# Shaping a minibinder against a NUDIX domain protein

The target was a NUDIX domain-containing protein from Phenylobacterium sp., and the sequence used may be a single domain of it.

Target sequence: MRKVRATPPSSEPRVIFSTTVDWGASRLQLQLVLSDTPPPDALLTSVRGVVFQRGKVVMVTDPDGSFHVMPGGRRETSEDEQRTLRREIAEETGYSVAAATRIGHLAFEHLTPCPPGYPYPYPSFIQSLFVVEAGAFRRAAIVRDGWETSSRLISIQAALSKVRPDQRVLLRAAIDRRTPCA

Starting minibinder, 73 residues: MRKKLLKKLLKKFAAFLRKKRAEAAAAGPKAEYSYNPLNYLPEFAKKNKVPEDIEIAIFSVVADKSGGMKPSS

The two are predicted to dock like this:
């Protein structure tokens, strides 16, 4: 009798990274979850993408000099994930979205009391994550609002060596989700 | 909301943070690893007498745009 069965289709969510993070006075659990399924809409605050063009990925540098590989931001009223993704990627990087594939999501759970004036759902909220294949670049699409990020394409290998560990886990998951050339 | 003031204070906060990040990097790997921009907002807001509604707006923008969650380890 075989002890191991054939693996079922990969619709099952998988936590591939878990940590605690500080947001001001708040402490939260953060999980990176691989999933093919959209998260509950009521918890969805933001949409982010890892943006590729051939062998390169967009690296975002924040105004404080730190950097990451997941441009994105808060959904607006009545936006679905795809509208949020297309708008935020264009506004932050200047790239259109030629293709998008779900990676899963970042799941946040507050471990401390709700802050005053808190703008997100409590105690739980979610940020969706996509692989993006970049389309055309339009500098005019970039929005400047006082927290002015910059971005550039760098090689995937350089990005893997430069980013912090949580970003590296995300970047590897994004690479695995890309559709390689046949 | 006063969008012009928010934009001005976001630029000031970014400059303040560049100094804090450089100080953390100079203090060694533990301090650099623990750097989190939102932990400096109360100090910045006090020094610059930032109105409460603007401080909340700064928090929202930075939290949303930074991608800047660090693992606790």
């Amino acid at each position: 009798m075989r002890k191991v069965r054939a693996t079922p289709p990969s619709s099952e969510p998988r936590v591939i990274f878990s940590t605690t993070v500080d947001w001001g006075a708040s402490r939260l659990q953060l999980q990176l979850v691989l999933s093919d399924t959209p998260p509950p809409d009521a918890l969805l605050t933001s949409v982010r993408g890892v943006v590729f063009q051939r062998g390169k990925v967009v690296m975002v540098t924040d105004p404080d000099g730190s950097f990451h590989v997941m441009p994105g931001g808060r959904r607006e009223t009545s936006e679905d994930e795809q509208r949020t993704l297309r708008r935020e990627i264009a506004e932050e990087t200047g790239y259109s979205v030629a293709a998008a594939t779900r990676i899963g999501h970042l799941a946040f759970e507050h471990l401390t009391p709700c802050p005053p004036g808190y703008p997100y759902p409590y105690p739980s909220f979610i940020q969706s994550l996509f692989v993006v294949e970049a389309g055309a670049f339009r500098r005019a699409a970039i929005v400047r609002d006082g927290w002015e990020t910059s971005s550039r394409l760098i090689s995937i290998q350089a990005a893997l060596s430069k980013v912090r560990p949580d970003q590296r886990v995300l970047l590897r998951a994004a690479i695995d989700r890309r559709t390689p050339c046949a | 909301m006063r969008k012009k003031l928010l934009k001005k204070l976001l630029k000031k906060f970014a400059a303040f943070l560049r100094k804090k990040r450089a100080e953390a990097a100079a203090a060694g790997p533990k301090a650099e690893y623990s750097y989190n921009p939102l932990n400096y907002l109360p100090e910045f807001a006090k020094k610059n007498k930032v109105p409460e509604d603007i401080e909340i707006a700064i928090f929202s923008v930075v939290a949303d745009k930074s991608g800047g969650m660090k693992p606790s380890s």

The site on the target combined nonpolar and aromatic residues, including Trp23, Leu28, Tyr118, Phe125 and Trp147, with charged ones such as Arg48, Asp64, Arg74 and Asp145. Each design was made from the best one so far, called the reference, and compared with it. All structures and mutation effects were computed predictions, not measurements.

## 1. Y35F+D64V

Introducing Y35F+D64V into the starting binder lowered its predicted affinity for the target. The binder's loop residue Tyr35 had hydrogen-bonded to target Asp64, which phenylalanine, lacking the hydroxyl, only grazed. In helix 4, the binder's own Asp64 had formed a salt bridge with target Arg48 and hydrogen bonds with Ser46 and the Arg74 backbone. Valine merely rested against Arg74. Either loss of polar pairing could explain the decline.

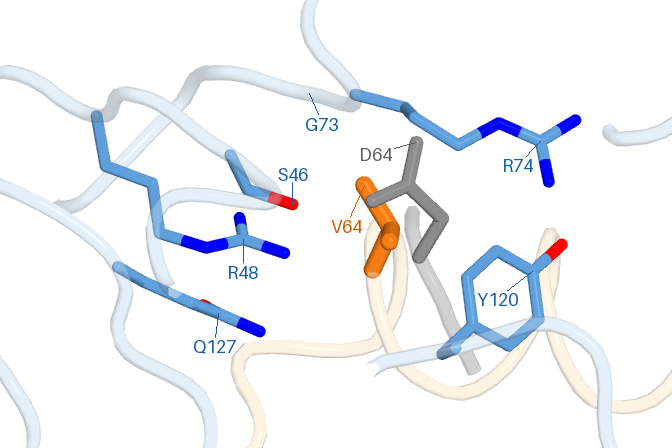
D64V near target Ser46, Arg48 and Arg74, with the old side chain gray, the new one orange and target residues blue. Each close-up shows one of several predicted models, with close polar atoms joined by dashes; the text counts only contacts that most of the models share.

## 2. Y33D+K70Y

With Y33D+K70Y, the modelled interaction with the target benefited. In binder helix 2, Tyr33 had lacked a steady contact, and aspartate just reached target Arg164. At loop position 70, lysine and tyrosine both brushed the target's Thr20 and Val21, with tyrosine also reaching Asp22. These faint contacts explained little, although new hydrogen bonds from binder Ser73 to target Asp22 may have helped. Both mutations entered the reference.

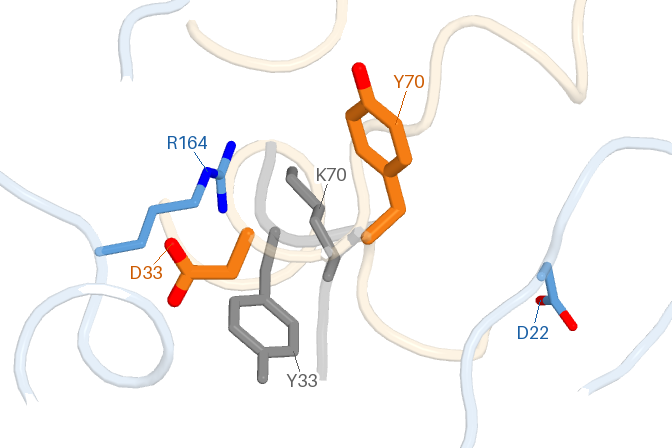
K70Y and Y33D with target Asp22 and Arg164.

## 3. D64L+S66R

The D64L+S66R variant was predicted to be a far worse binder than the reference. Leucine kept binder Asp64's backbone hydrogen bond to target Arg48 but lost its bond to Tyr120. At binder loop position 66, serine had only skimmed the target, and arginine lay loosely near target Arg48, Asp62 and Met70. Removing an acid and adding a base beside a target arginine was plausibly a poor electrostatic match.

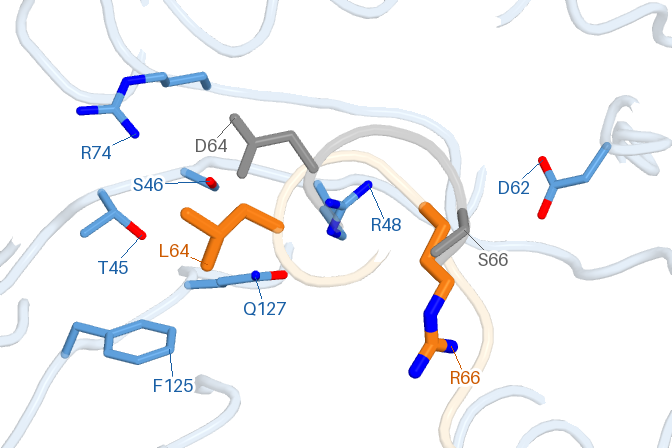
D64L and S66R among target Ser46, Arg48, Asp62 and Arg74.

## 4. L10P+K65Y

Put simply, L10P+K65Y made the binder stick much less tightly in the prediction. Leu10 in binder helix 1 had leaned on target Gly146 and Trp147, which proline hardly reached. In helix 4, tyrosine preserved Lys65's contact with target Trp147 but gave up its salt bridge to Asp145. Proline also tends to disrupt helices, so the cause could have been structure, charge or both.

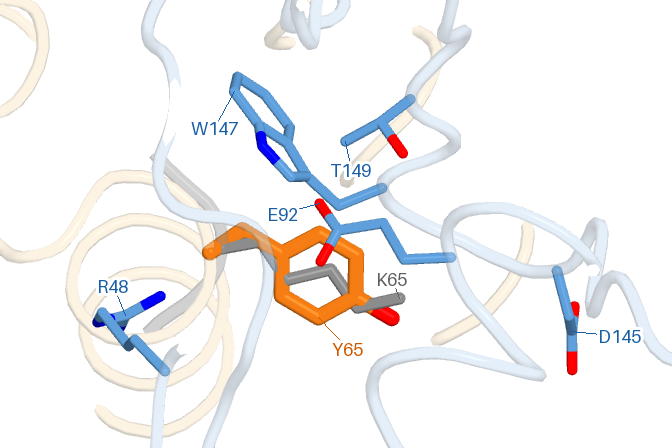
K65Y beside target Glu92, Asp145 and Trp147.

## 5. L9N

The effect of L9N on predicted binding was roughly neutral. Neither leucine nor asparagine at this helix 1 position held a steady contact with the target. Binder Tyr70 and Ser72 gained hydrogen bonds to target Asp22 without a clear benefit, and the reference kept Leu9.

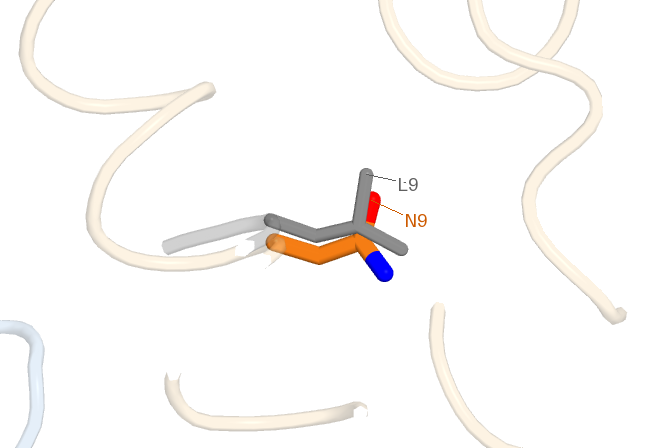
L9N, with no target residue close enough to draw.

## 6. P42E+G68L

For P42E+G68L, the computed binding verdict was favorable. Position 42 in binder helix 3 had no steady target contact before or after. In the binder's final loop, Gly68 had made a backbone hydrogen bond to target Trp23, whereas leucine lay against that residue. Binder Phe59 also gained contact with target Tyr118. Better nonpolar coverage may have helped, but so might removing a helical proline. The pair was carried forward.

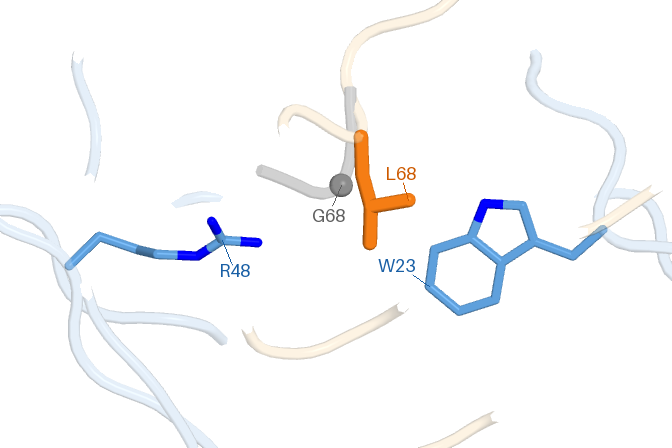
G68L with target Trp23 and Arg48.

## 7. M69H+S72Y

Introducing M69H+S72Y reduced the expected affinity. Binder Met69, in the final loop, had nestled against target Leu30, Met70, Leu106 and Asp166, while histidine only skirted Asp62 and Arg164. Tyrosine lost binder Ser72's hydrogen bonds to target Thr20, and the binder shifted its pose. Flexible, nonpolar methionine probably suited that largely hydrophobic patch better than a polar ring, though the mutations were not separated.

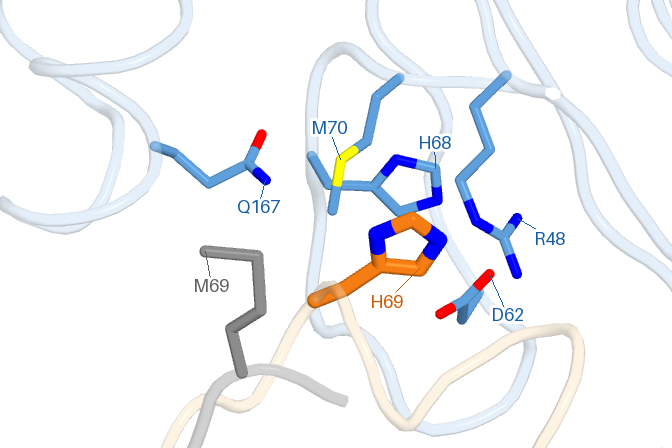
M69H near target Asp62, His68 and Met70, with the old binder laid onto the new pose.

## 8. L9N

When L9N was made in the reference that now included P42E+G68L, the predicted interaction benefited. Position 9 again had no steady target contact with either side chain. Elsewhere, binder Leu41 gained contact with target Trp23 as Leu38 lost it, and binder Lys7 reached target Gly146. These changes did not clearly explain the gain, which was presumably indirect and dependent on the surrounding sequence. Asn9 was kept.

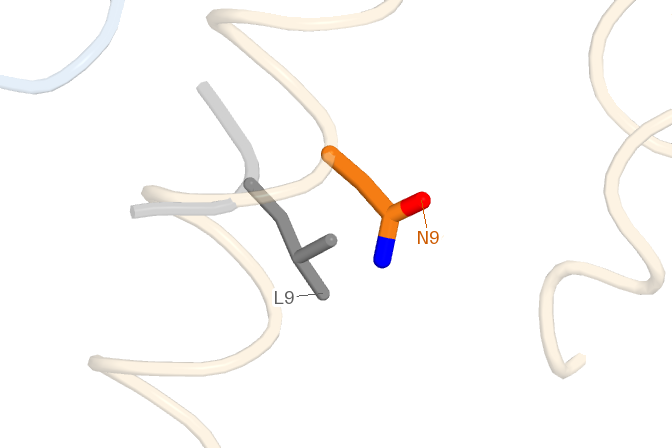
L9N in this background, with no target residue near enough to draw.

## 9. A63Q

The A63Q variant was modelled as a much poorer binder than the reference. The backbone of Ala63, in binder helix 4, had hydrogen-bonded to target Arg48 and Gln127. Glutamine kept the Arg48 bond, lost the one to Gln127 and pressed against target Trp23 and Tyr120. This single mutation suggested that a small side chain let the helix sit close, while a longer, polar one crowded its aromatic neighbors.

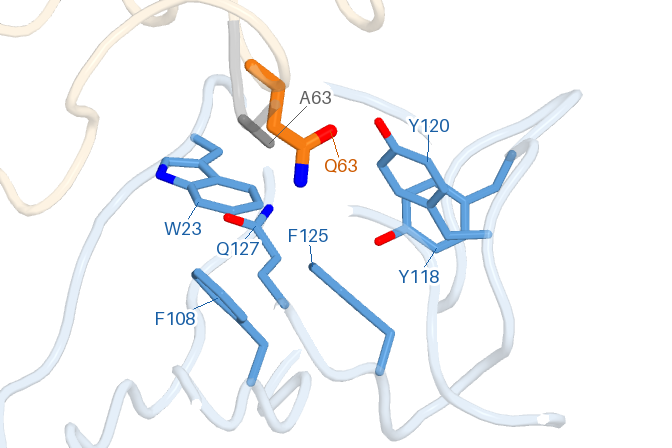
A63Q among target Trp23, Tyr120, Phe125 and Gln127.

## 10. A57Q+F59V

In short, A57Q+F59V was predicted to loosen the binder's grip greatly. In helix 4, Ala57 had only grazed target Tyr120, and glutamine made no steady contact. Binder Phe59 had fitted among target Trp23, Leu28, Tyr118 and Phe125, all of which valine failed to hold. Removing the ring from this aromatic cluster was the likelier cause, although it was not tested alone.

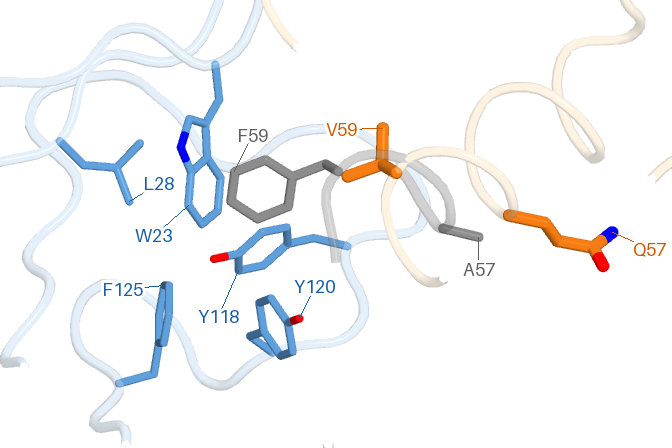
F59V and A57Q with target Trp23, Leu28, Tyr118, Tyr120 and Phe125.

## 11. R18E+Y35Q

The effect of R18E+Y35Q on computed binding was strongly detrimental. Arg18 in binder helix 1 had hydrogen-bonded to the target's Pro63 backbone and rested against its Asp64, to which binder Tyr35 was also hydrogen-bonded. Neither replacement kept a steady contact. Glutamate was probably repelled by the acidic target residue, and glutamine may have lacked tyrosine's reach.

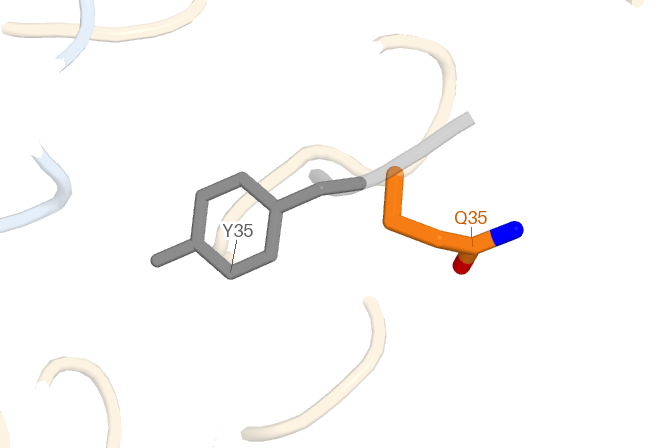
Y35Q, with the old binder laid onto the new pose and no target residue close enough to draw.

## 12. L10H+F59M

Looking at L10H+F59M, the predicted verdict was strongly unfavorable. Histidine kept binder Leu10's contact with target Gly146 and added Trp147. Methionine at binder position 59 touched target Tyr118 and Pro119 but lost phenylalanine's contacts with Trp23, Leu28 and Phe125. Together with design 10, this hinted that being hydrophobic was not enough here and that a broad ring mattered.

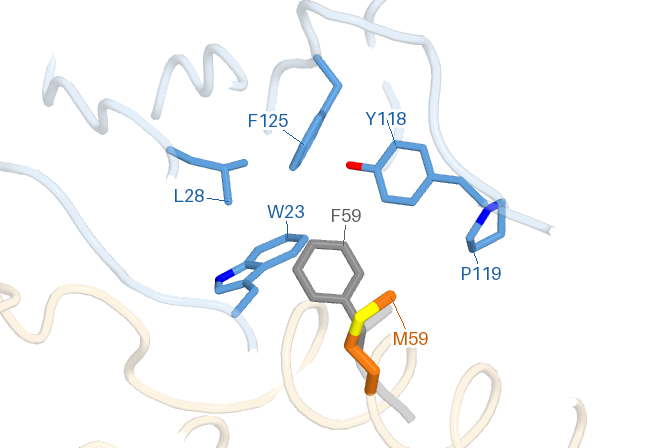
F59M with target Trp23, Leu28, Tyr118, Pro119 and Phe125.

## 13. L41N

Introducing L41N sharply lowered the predicted affinity. Leu41 in binder helix 3 had lain against target Trp23, and a polar amide would be a poor substitute against that ring. The variant could not be placed on the target with confidence, so its contacts were unknown and this explanation remained tentative.

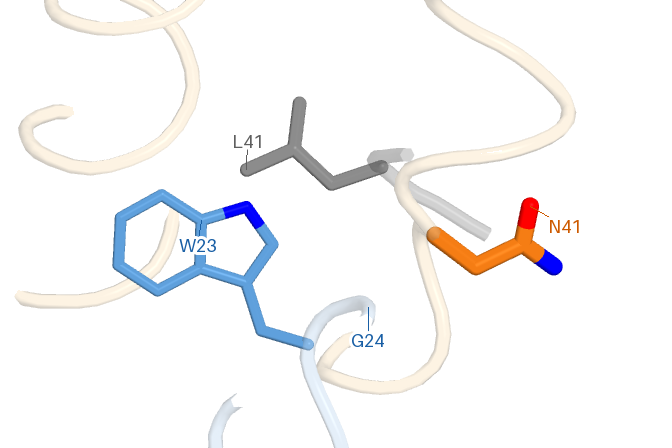
L41N near target Trp23 and Gly24, with the variant laid onto the earlier design's pose.

## 14. D33G

With D33G, the modelled interaction was essentially unaffected. The backbones of binder Glu32 and Asp33, in helix 2, had hydrogen-bonded to target Arg164, and both bonds disappeared. Neither they nor the aspartate side chain appeared essential at this stage. The reference retained Asp33.

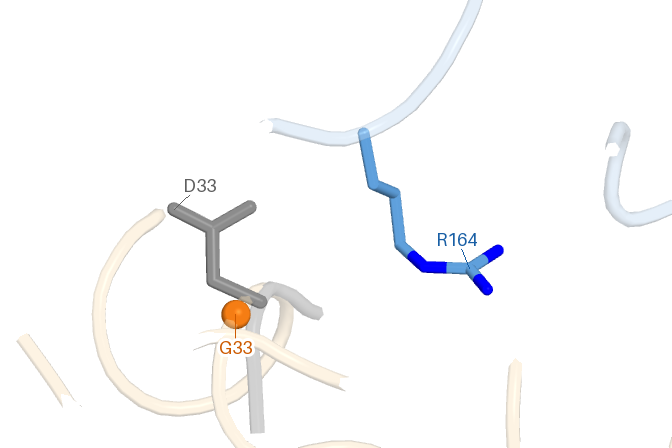
D33G beside target Arg164.

## 15. L10D+R21K

The L10D+R21K variant was expected to bind far worse than the reference. In binder helix 1, aspartate still touched target Gly146, as Leu10 had, but brought a negative charge toward the loop bearing target Asp145. Binder Arg21 had spanned target Asp64, Gly65 and Ser66, while lysine reached only Ser66. Charge repulsion or the loss of arginine's broad guanidinium group could have been responsible.

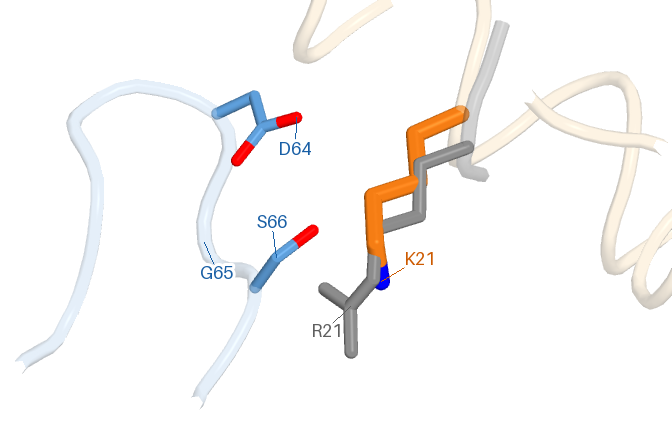
R21K with target Asp64, Gly65 and Ser66.

## 16. L38G+E42A

Put simply, L38G+E42A made the modelled binder stick less tightly. In helix 3, leucine and glycine at position 38 both touched the target only lightly, around Trp23. Binder Glu42 had rested on target Gly24, which alanine scarcely reached, and binder Leu41 lost its contact with Trp23. Trimming these side chains and adding a flexible glycine may have unsettled the helix.

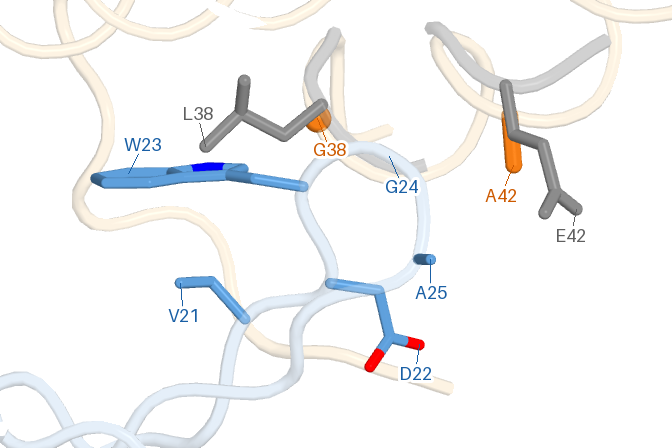
L38G and E42A along target Val21 to Ala25.

## 17. D33E+S66T

The predicted effect of D33E+S66T was about neutral. At binder position 33, glutamate preserved the backbone hydrogen bond to target Arg164. At loop position 66, threonine preserved serine's backbone bond to target Arg48 and added contacts with Asp62 and Trp147, while binder Val62 lost Trp147. These conservative mutations seemed to trade contacts without net gain and were not adopted.

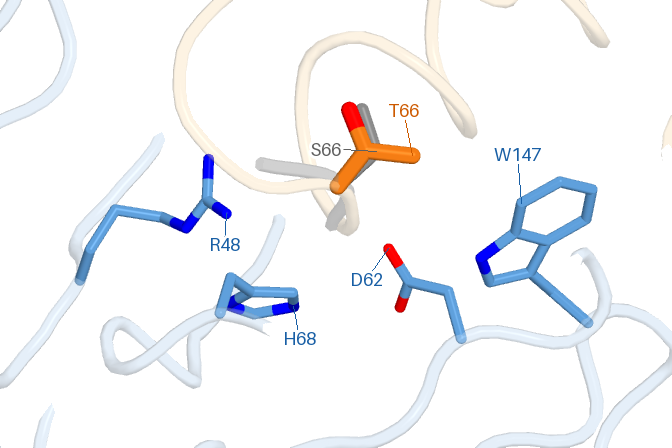
S66T among target Arg48, Asp62, His68 and Trp147.

## 18. S66Y+G67S

For S66Y+G67S, the computed binding verdict was very unfavorable. Tyrosine lost binder Ser66's backbone bond to target Arg48, instead lying against Trp147 and hydrogen-bonding to the target's Asp64 and Ser66. Binder Gly67 had made only glancing contacts, whereas serine hydrogen-bonded to target Gln127. The new bonds did not account for the decline; added bulk or the loss of glycine's flexibility may have strained the loop.

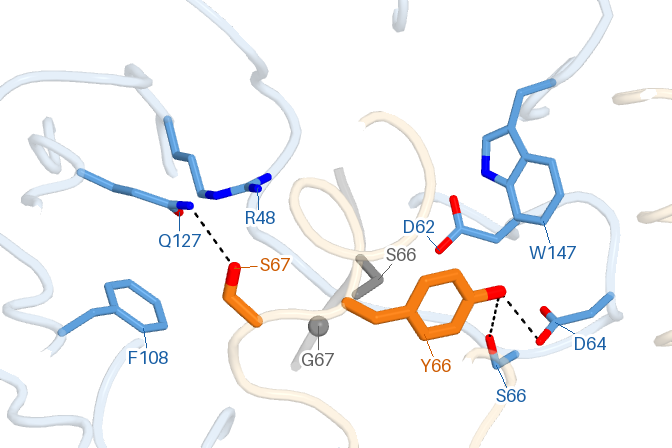
S66Y and G67S with target Arg48, Asp64, Ser66, Gln127 and Trp147.

## What the predictions favored

The best design overall was design 8, carrying L9N+Y33D+P42E+G68L+K70Y. Its interface was confidently modelled, and it was predicted to bind far better than the start.

Final sequence: MRKKLLKKNLKKFAAFLRKKRAEAAAAGPKAEDSYNPLNYLEEFAKKNKVPEDIEIAIFSVVADKSGLMYPSS

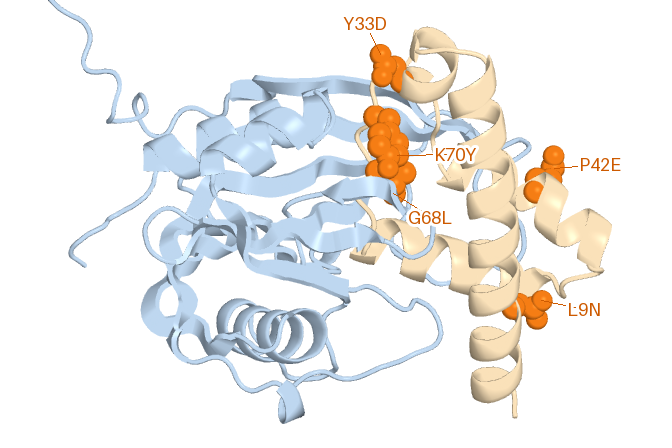
The final complex, with the target pale blue, the binder pale orange and side chains that differ from the start shown as orange spheres.

The predictions favored nonpolar coverage around target Trp23, with leucine at binder position 41 and an aromatic ring at 59. The binder's Leu68 and Met69 extended this coverage to target Leu30, Phe108 and Leu106.

Near target Arg48, they favored a small residue at binder position 63, aspartate at 64, lysine at 65, serine or threonine at 66, and glycine at 67. In the final model, this stretch made backbone hydrogen bonds to Arg48, while binder Asp64 and Lys65 formed salt bridges with target Arg74 and Glu88, respectively. The target's Asp64 loop was best met by binder Arg18, Arg21 and Tyr35, and its Gly146 by binder Leu10. Binder position 33 was tolerant.

Only the preferences at binder positions 41 and 63 among these rested on single mutations that worsened predicted binding, so those drawn from pairs were less certain. On that evidence, the predictions argued against a polar residue at binder position 41, bulk at 63 or 66, loss of the ring at 59, nonpolar replacements for the acid at 64, and acidic side chains facing the target's acidic loops.